Mutations in a minibinder against a DUF3224 family protein

The binder covered a surface of β-strands and adjoining loops on its target, a DUF3224 family protein from Alphaproteobacteria. Hydrophobic side chains made up much of this surface, with acidic residues among them. All structures and effects on binding described here came from computation, not measurement.

Target sequence, possibly one domain of the protein: MFTKVVCSSLAASLHLTLAPATASAECRTVAGTIDASVVGGEPVNVLGSVSGDLAGATRAVLLDQSEGKDGVLALSLAHDFVTRSRGTLRTSDTATWTPIPGEDGVFHMMTEYTIQDGAGPLAGATGTLRNDGIADTITGLVTLRYEGELCVD

Starting minibinder, 81 residues: GEEERKDLIRRMEKVLRKIRDNYENGNLPPGVTIWFAKIFINFFLRALGVDPEKYKEAKDKASTPEKLFEVAEKILEKLKG

Predicted complex (target, then binder):
């Protein structure tokens, strides 16, 4: 076995493999709007049209709720997003619905989304989103804006 | 005071009537209607100084919007005293 040539080639190969394969995830700010309807089902679902950087469609599932003082609702939800680029995201969410004084039936909504994973062009996605908006329980309509950070490897 | 109490009862009646109308017009699904109506029953009971737990069993037995609206009417009668 002639190891002289193999040893030299191996040493050179090791040097060439020091490329930054461990480069950090690329993160960007994302923002847009969601217009959604609270729809039936067991559990309750919310279906929405998404604009902006995550343009596409979304579906949320109500997982849990509790009532705090002063009529503030605490909600747990999960979202699926399907973007026009065909990337998908799944999120785990916490939200509050705070009654708006003088607007019986209408809540100020705030949500924190934690990205659990993604698929397709968004495979390996991480990050967080926040929303603020209006939930109208007379009509079942939800109107919100979202912003956050999306990181993809 | 008494004027604030009467105002809260009127507001409770008004919001529940709006939800009922949207259910009856086909604009709200039954399960969503139950969820929304329970939110406001509990909200106004708290605002009126009544523990919502007092009526929990009656609300939870209401398997349809119509039954839940009947429970709400009975609660409102008791609040009006």
């Amino acid at each position: 076995m002639f190891t002289k040539v193999v040893c030299s080639s191996l040493a050179a190969s090791l040097h060439l493999t020091l490329a930054p394969a461990t480069a950090s995830a690329e993160c960007r700010t994302v923002a847009g709007t969601i217009d959604a309807s609270v729809v039936g089902g067991e559990p309750v679902n919310v279906l929405g049209s998404v604009s902006g950087d995550l343009a596409g469609a979304t579906r949320a599932v109500l997982l849990d709720q509790s009532e705090g003082k002063d009529g503030v609702l605490a909600l747990s939800l999960a979202h699926d997003f399907v973007t026009r680029s065909r990337g998908t995201l799944r999120t785990s969410d916490t939200a509050t619905w705070t009654p708006i004084p003088g607007e019986d039936g209408v809540f100020h909504m705030m949500t924190e989304y934690t990205i659990q994973d993604g698929a397709g062009p968004l495979a390996g996605a991480t990050g967080t989103l926040r929303n603020d908006g209006i939930a109208d329980t007379i009509t079942g309509l939800v109107t919100l804006r979202y912003e956050g950070e999306l990181c993809v490897d | 005071g008494e004027e604030e109490r009467k105002d809260l009862i009127r507001r409770m009646e008004k919001v529940l009537r709006k939800i009922r109308d949207n259910y009856e017009n086909g604009n709200l699904p039954p399960g969503v209607t139950i969820w929304f109506a329970k939110i406001f029953i509990n909200f106004f009971l708290r605002a009126l100084g009544v523990d919502p737990e007092k009526y929990k069993e009656a609300k939870d037995k209401a398997s349809t919007p119509e039954k839940l609206f009947e429970v709400a009417e009975k609660i409102l009668e008791k609040l009006k005293g």

Binder helix 2 lay against the target strands, presenting V32, W35, F36, I39, F40 and F43, while its N42 and R46 met target E67. From helix 1, R11 and V15 reached target D104, and K18 and N22 reached target I138. Each candidate carried one binder mutation and was compared with the template, the best design up to that point.

(1) W35F made the modelled interaction far weaker. In the template, this helix 2 tryptophan sat against target V38, V44, L62, Q65 and W97 and formed a hydrogen bond with Q65. The candidate could not be placed reliably on the target. Phenylalanine is smaller and lacks the indole NH, so it probably filled the site less well and could not supply the hydrogen bond.

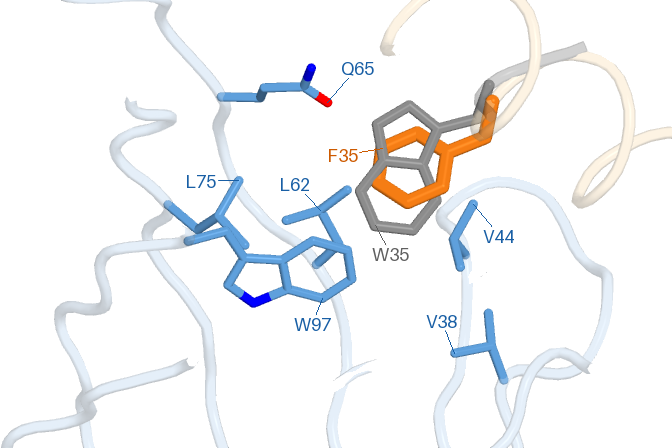
W35F beside target V38, V44, L62, Q65 and W97, with the old side chain in gray, the new one in orange and target residues in blue. Each close-up shows one of several predicted models, with close polar atoms joined by dashes; the discussion ignores those that don't recur across predictions.

(2) With N22P, predicted affinity was much lower. N22, in helix 1, had rested on target I138 and hydrogen-bonded to its backbone, whereas the mutant had no well-defined binding mode. Proline cannot donate a hydrogen bond and tends to distort helices, and either property may have contributed.

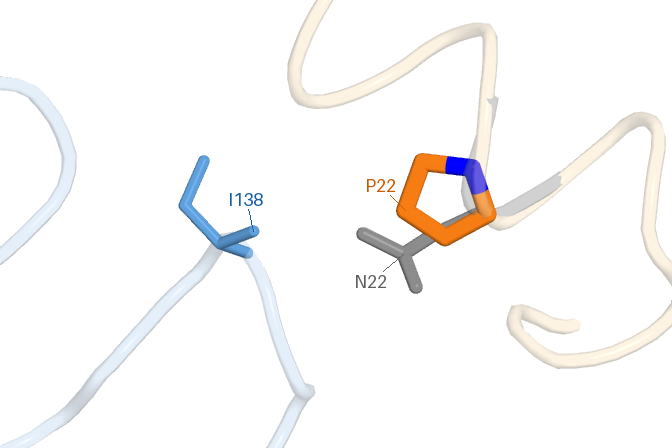
N22P and target I138.

(3) V32M was expected to reduce affinity sharply. The helix 2 valine had fitted against target V38 and V39, and the position of the binder became uncertain once it was replaced. Methionine is also hydrophobic, which suggested that the difficulty was its greater length in a space suited to a compact side chain.

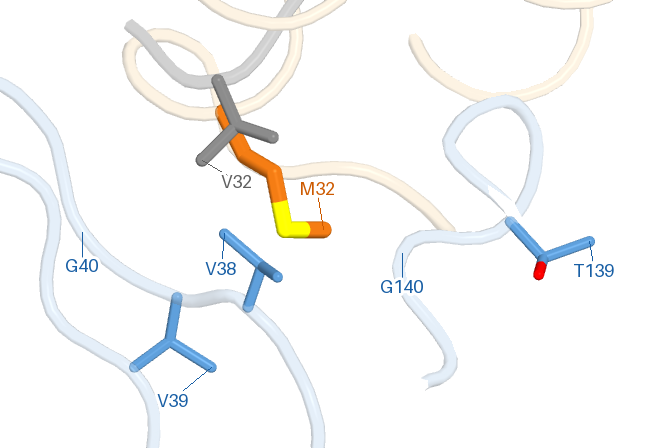
V32M near target V38, V39 and G40.

(4) For N42K, the modelled interaction was much weaker. N42 had lain against target E67 and hydrogen-bonded to it from helix 2. Lysine might in principle pair with that glutamate, but no dependable complex emerged. A short, neutral amide may have matched the spacing better, particularly as binder R46 already supplied a positive charge to E67.

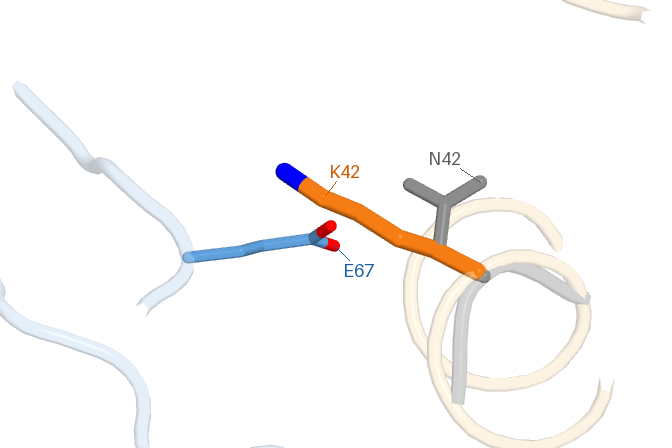
N42K, overlaid on the pose of the earlier design, with target E67.

(5) R46W lowered predicted affinity by a wide margin. The helix 2 arginine had contacted target E67 and formed a salt bridge with it, and the tryptophan variant had no trustworthy placement. A bulky, uncharged ring was presumably a poor partner for the carboxylate.

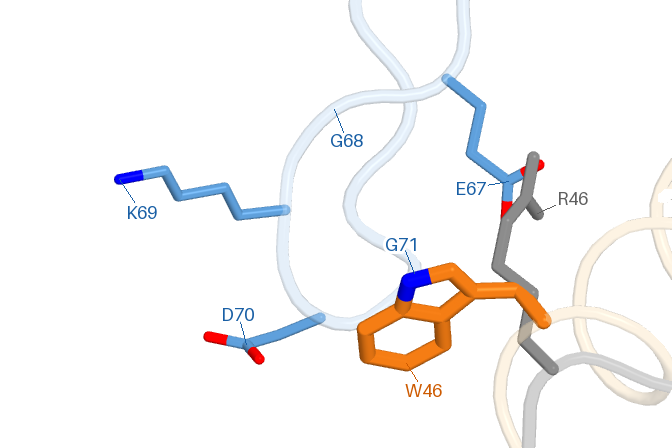
R46W beside target E67, G68, K69, D70 and G71.

(6) P29S was expected to enhance affinity. The proline, in the binder loop ahead of helix 2, had only grazed target V39 and G40. Serine formed a hydrogen bond to the V39 backbone, although binder V32 lost its contact with V39. A small residue able to donate a hydrogen bond apparently suited this exposed stretch of main chain. The candidate became the template.

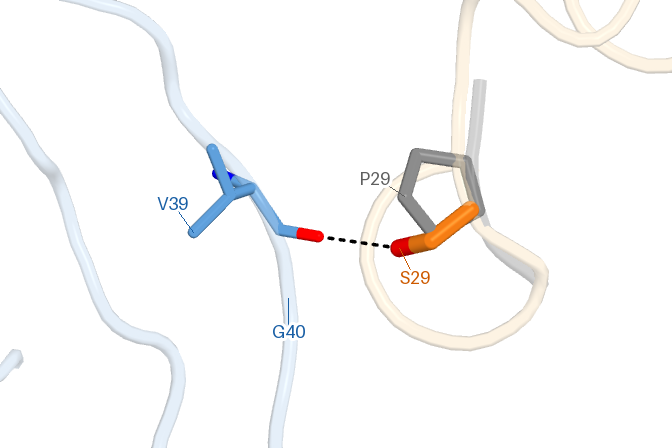
P29S with target V39 and G40.

(7) With L28F, the modelled interaction became stronger. Leucine, in the same loop, had made only marginal contact with target T137, I138, T139 and G140, whereas phenylalanine settled onto T139 and G140. Glycine has no side chain, so the flat ring could probably lie close to the backbone there. Elsewhere, binder V32 regained target V39, while binder N22 and F43 no longer leaned on target I138 and G71, respectively. L28F was carried forward with P29S.

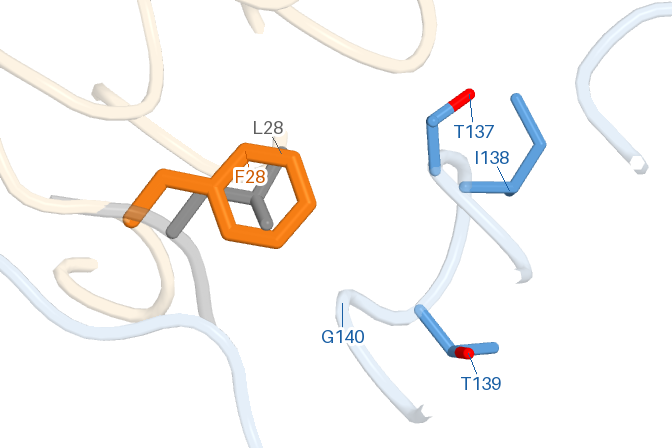
L28F against target residues T137 to G140.

(8) R11K gave a far lower predicted affinity. R11, in helix 1, had lain against target D104 and formed a salt bridge with it. Lysine preserved the charge, yet the binder was no longer positioned with any certainty. The longer reach of arginine, or the ability of its guanidinium group to engage both carboxylate oxygens, may have been needed here.

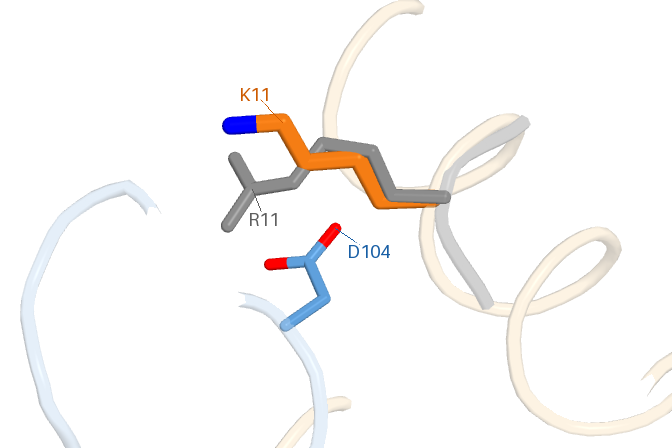
R11K and target D104.

(9) Predicted affinity was lower for F44W. The helix 2 phenylalanine had just brushed target D104, and tryptophan made fuller contact with it. The added contact did not account for the decline, though a larger ring may have crowded or desolvated the aspartate that paired with binder R11.

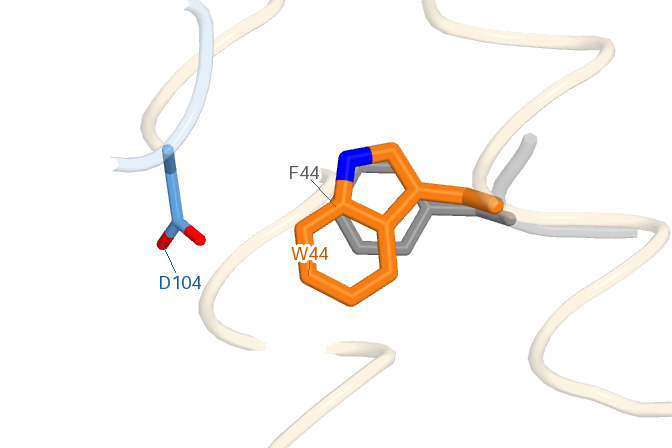
F44W next to target D104.

(10) G31Y weakened the modelled interaction greatly. This glycine, early in helix 2, had been at the limit of contact with target V44, and the tyrosine variant yielded no convincing complex. The helix probably passed too close to the target to leave room for an aromatic ring.

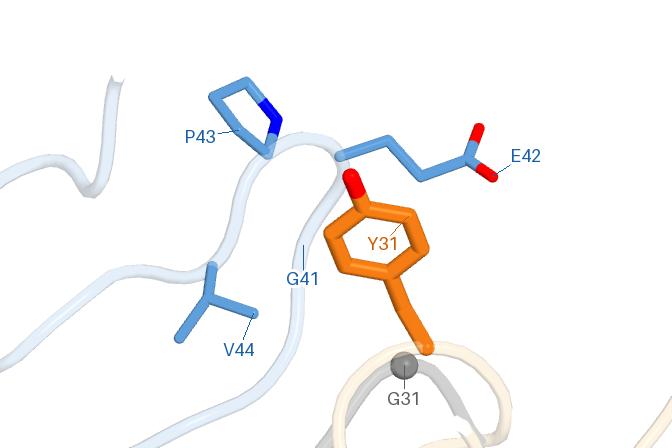
G31Y near target G41, E42, P43 and V44.

(11) N22V was expected to cause a large drop in affinity. In this template, the helix 1 asparagine engaged the target only through its hydrogen bond to the I138 backbone. With valine, the binding mode was unresolved. Neither valine nor proline has a side chain that can make this bond, so its loss was a plausible explanation for both results.

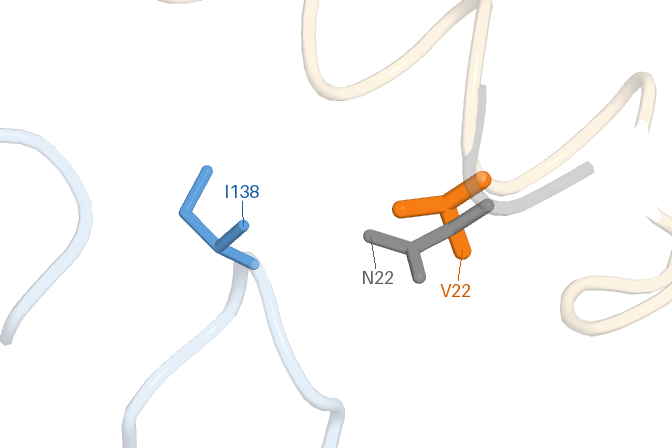
N22V and target I138.

(12) For R46F, predicted affinity was much lower. Phenylalanine removed the arginine that lay against target E67 and paired with its charge, and no reliable arrangement of the two proteins was found. Together with R46W, this suggested that an aromatic surface could not substitute for the salt bridge.

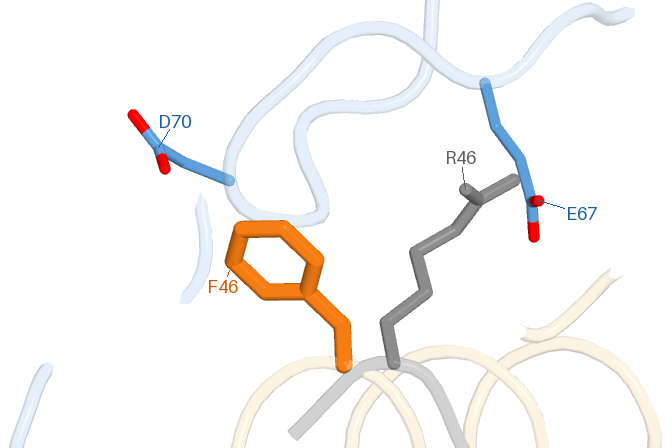
R46F with target E67 and D70.

(13) F40M made the modelled interaction far stronger. Phenylalanine, in the middle of helix 2, had contacted target G105, F107 and T137, and methionine kept only G105 and F107. The gains appeared at other binder residues: S29 hydrogen-bonded to the backbone of target G40, W35 reached target L75, and R46 met target G71. The slimmer, flexible side chain may have let the whole helix seat more closely. F40M joined the two loop mutations in the template.

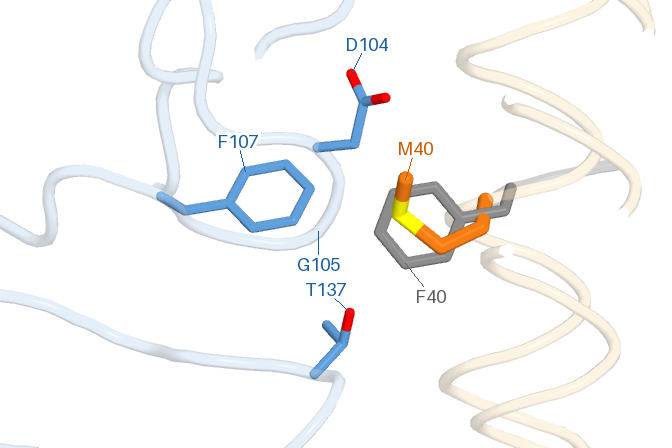
F40M among target D104, G105, F107 and T137.

(14) I19E was expected to reduce affinity severely. The helix 1 isoleucine had touched target T137 and I138 only lightly, so lost contacts did little to explain why the mutant lacked a credible binding mode. Glutamate may have introduced an unpaired charge into nonpolar surroundings or disturbed the binder's own packing.

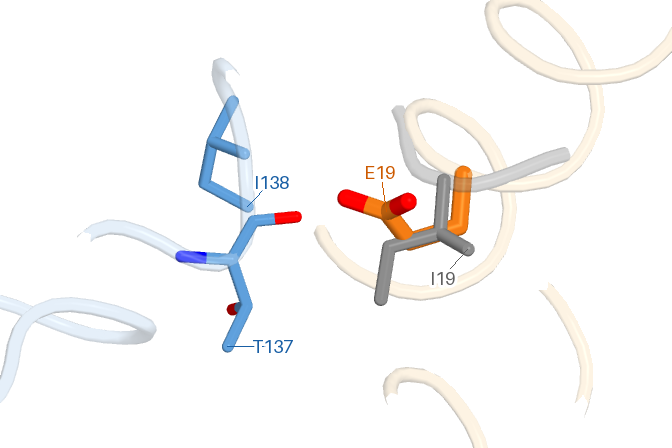
I19E, superimposed on the pose of the earlier design, with target T137 and I138.

(15) With W35Q, predicted affinity was far lower. Glutamine kept the hydrogen bond to target Q65 but gave up the packing that tryptophan had made with V38, V44, L62, Q65, L75 and W97. Binder S29 also lost its bond to target G40. The Q65 bond alone was evidently insufficient, as a smaller ring had been in W35F, which suggested that the site called for the full indole.

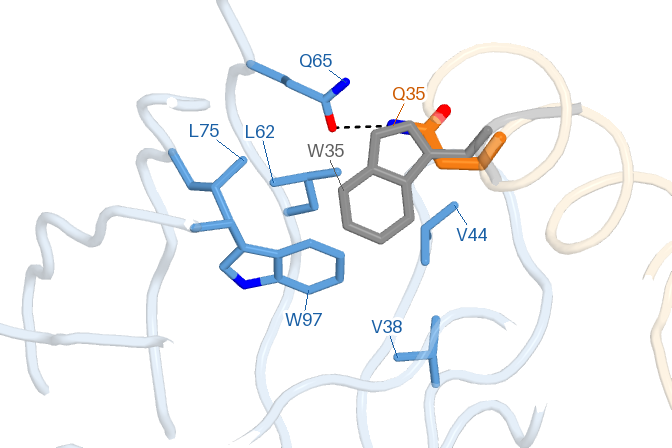
W35Q surrounded by target V38, V44, L62, Q65, L75 and W97.

(16) R46K left predicted affinity essentially unchanged. Lysine maintained the salt bridge with target E67 and dropped the contact with G71. Given the two aromatic substitutions, positive charge seemed to be the main requirement here, in contrast to position 11, where lysine could not replace arginine. The template kept R46.

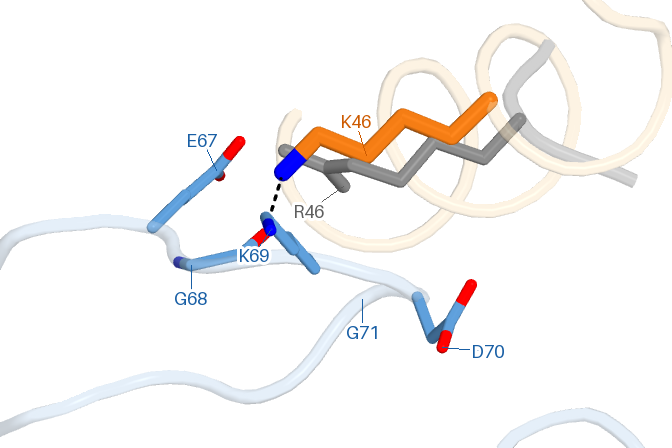
R46K beside target E67, G68, K69, D70 and G71.

The best design overall combined L28F/P29S/F40M. Its predicted affinity was far higher than that of the starting design, and its interface was modelled with confidence.

Final sequence: GEEERKDLIRRMEKVLRKIRDNYENGNFSPGVTIWFAKIMINFFLRALGVDPEKYKEAKDKASTPEKLFEVAEKILEKLKG

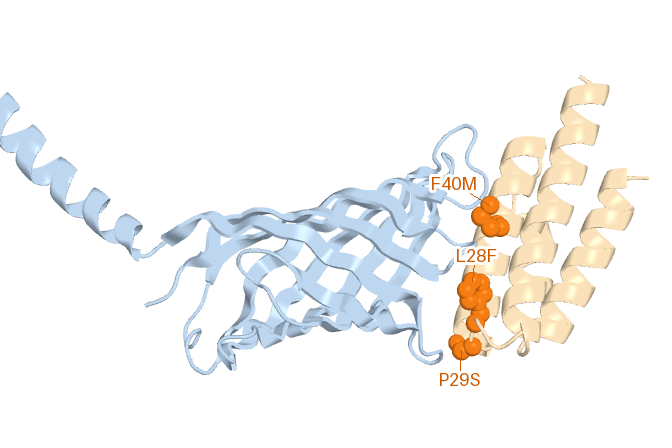
The final complex, with the target in pale blue, the binder in pale orange and the side chains that differed from the start as orange spheres.

Against this target, the predictions favored a hydrophobic binder helix with closely matched side chains. They called for tryptophan at 35 in the site around target Q65 and W97, a compact valine at 32 against target V38 and V39, and flexible methionine at 40 against target G105 and F107. Binder F36, I39 and F43 completed this face but were not varied. In the preceding loop, the preferences were an aromatic ring at 28 over target T139 and G140, and serine at 29 to bond with the target backbone.

Among the polar positions, the predictions favored arginine at 11 for target D104, asparagine at 22 for the target I138 backbone, and asparagine at 42 with either arginine or lysine at 46 for target E67. They disfavored added bulk at 31, 32 and 44, smaller side chains at 35, glutamate at 19, lysine at 11 or 42, and nonpolar replacements at 22 or 46.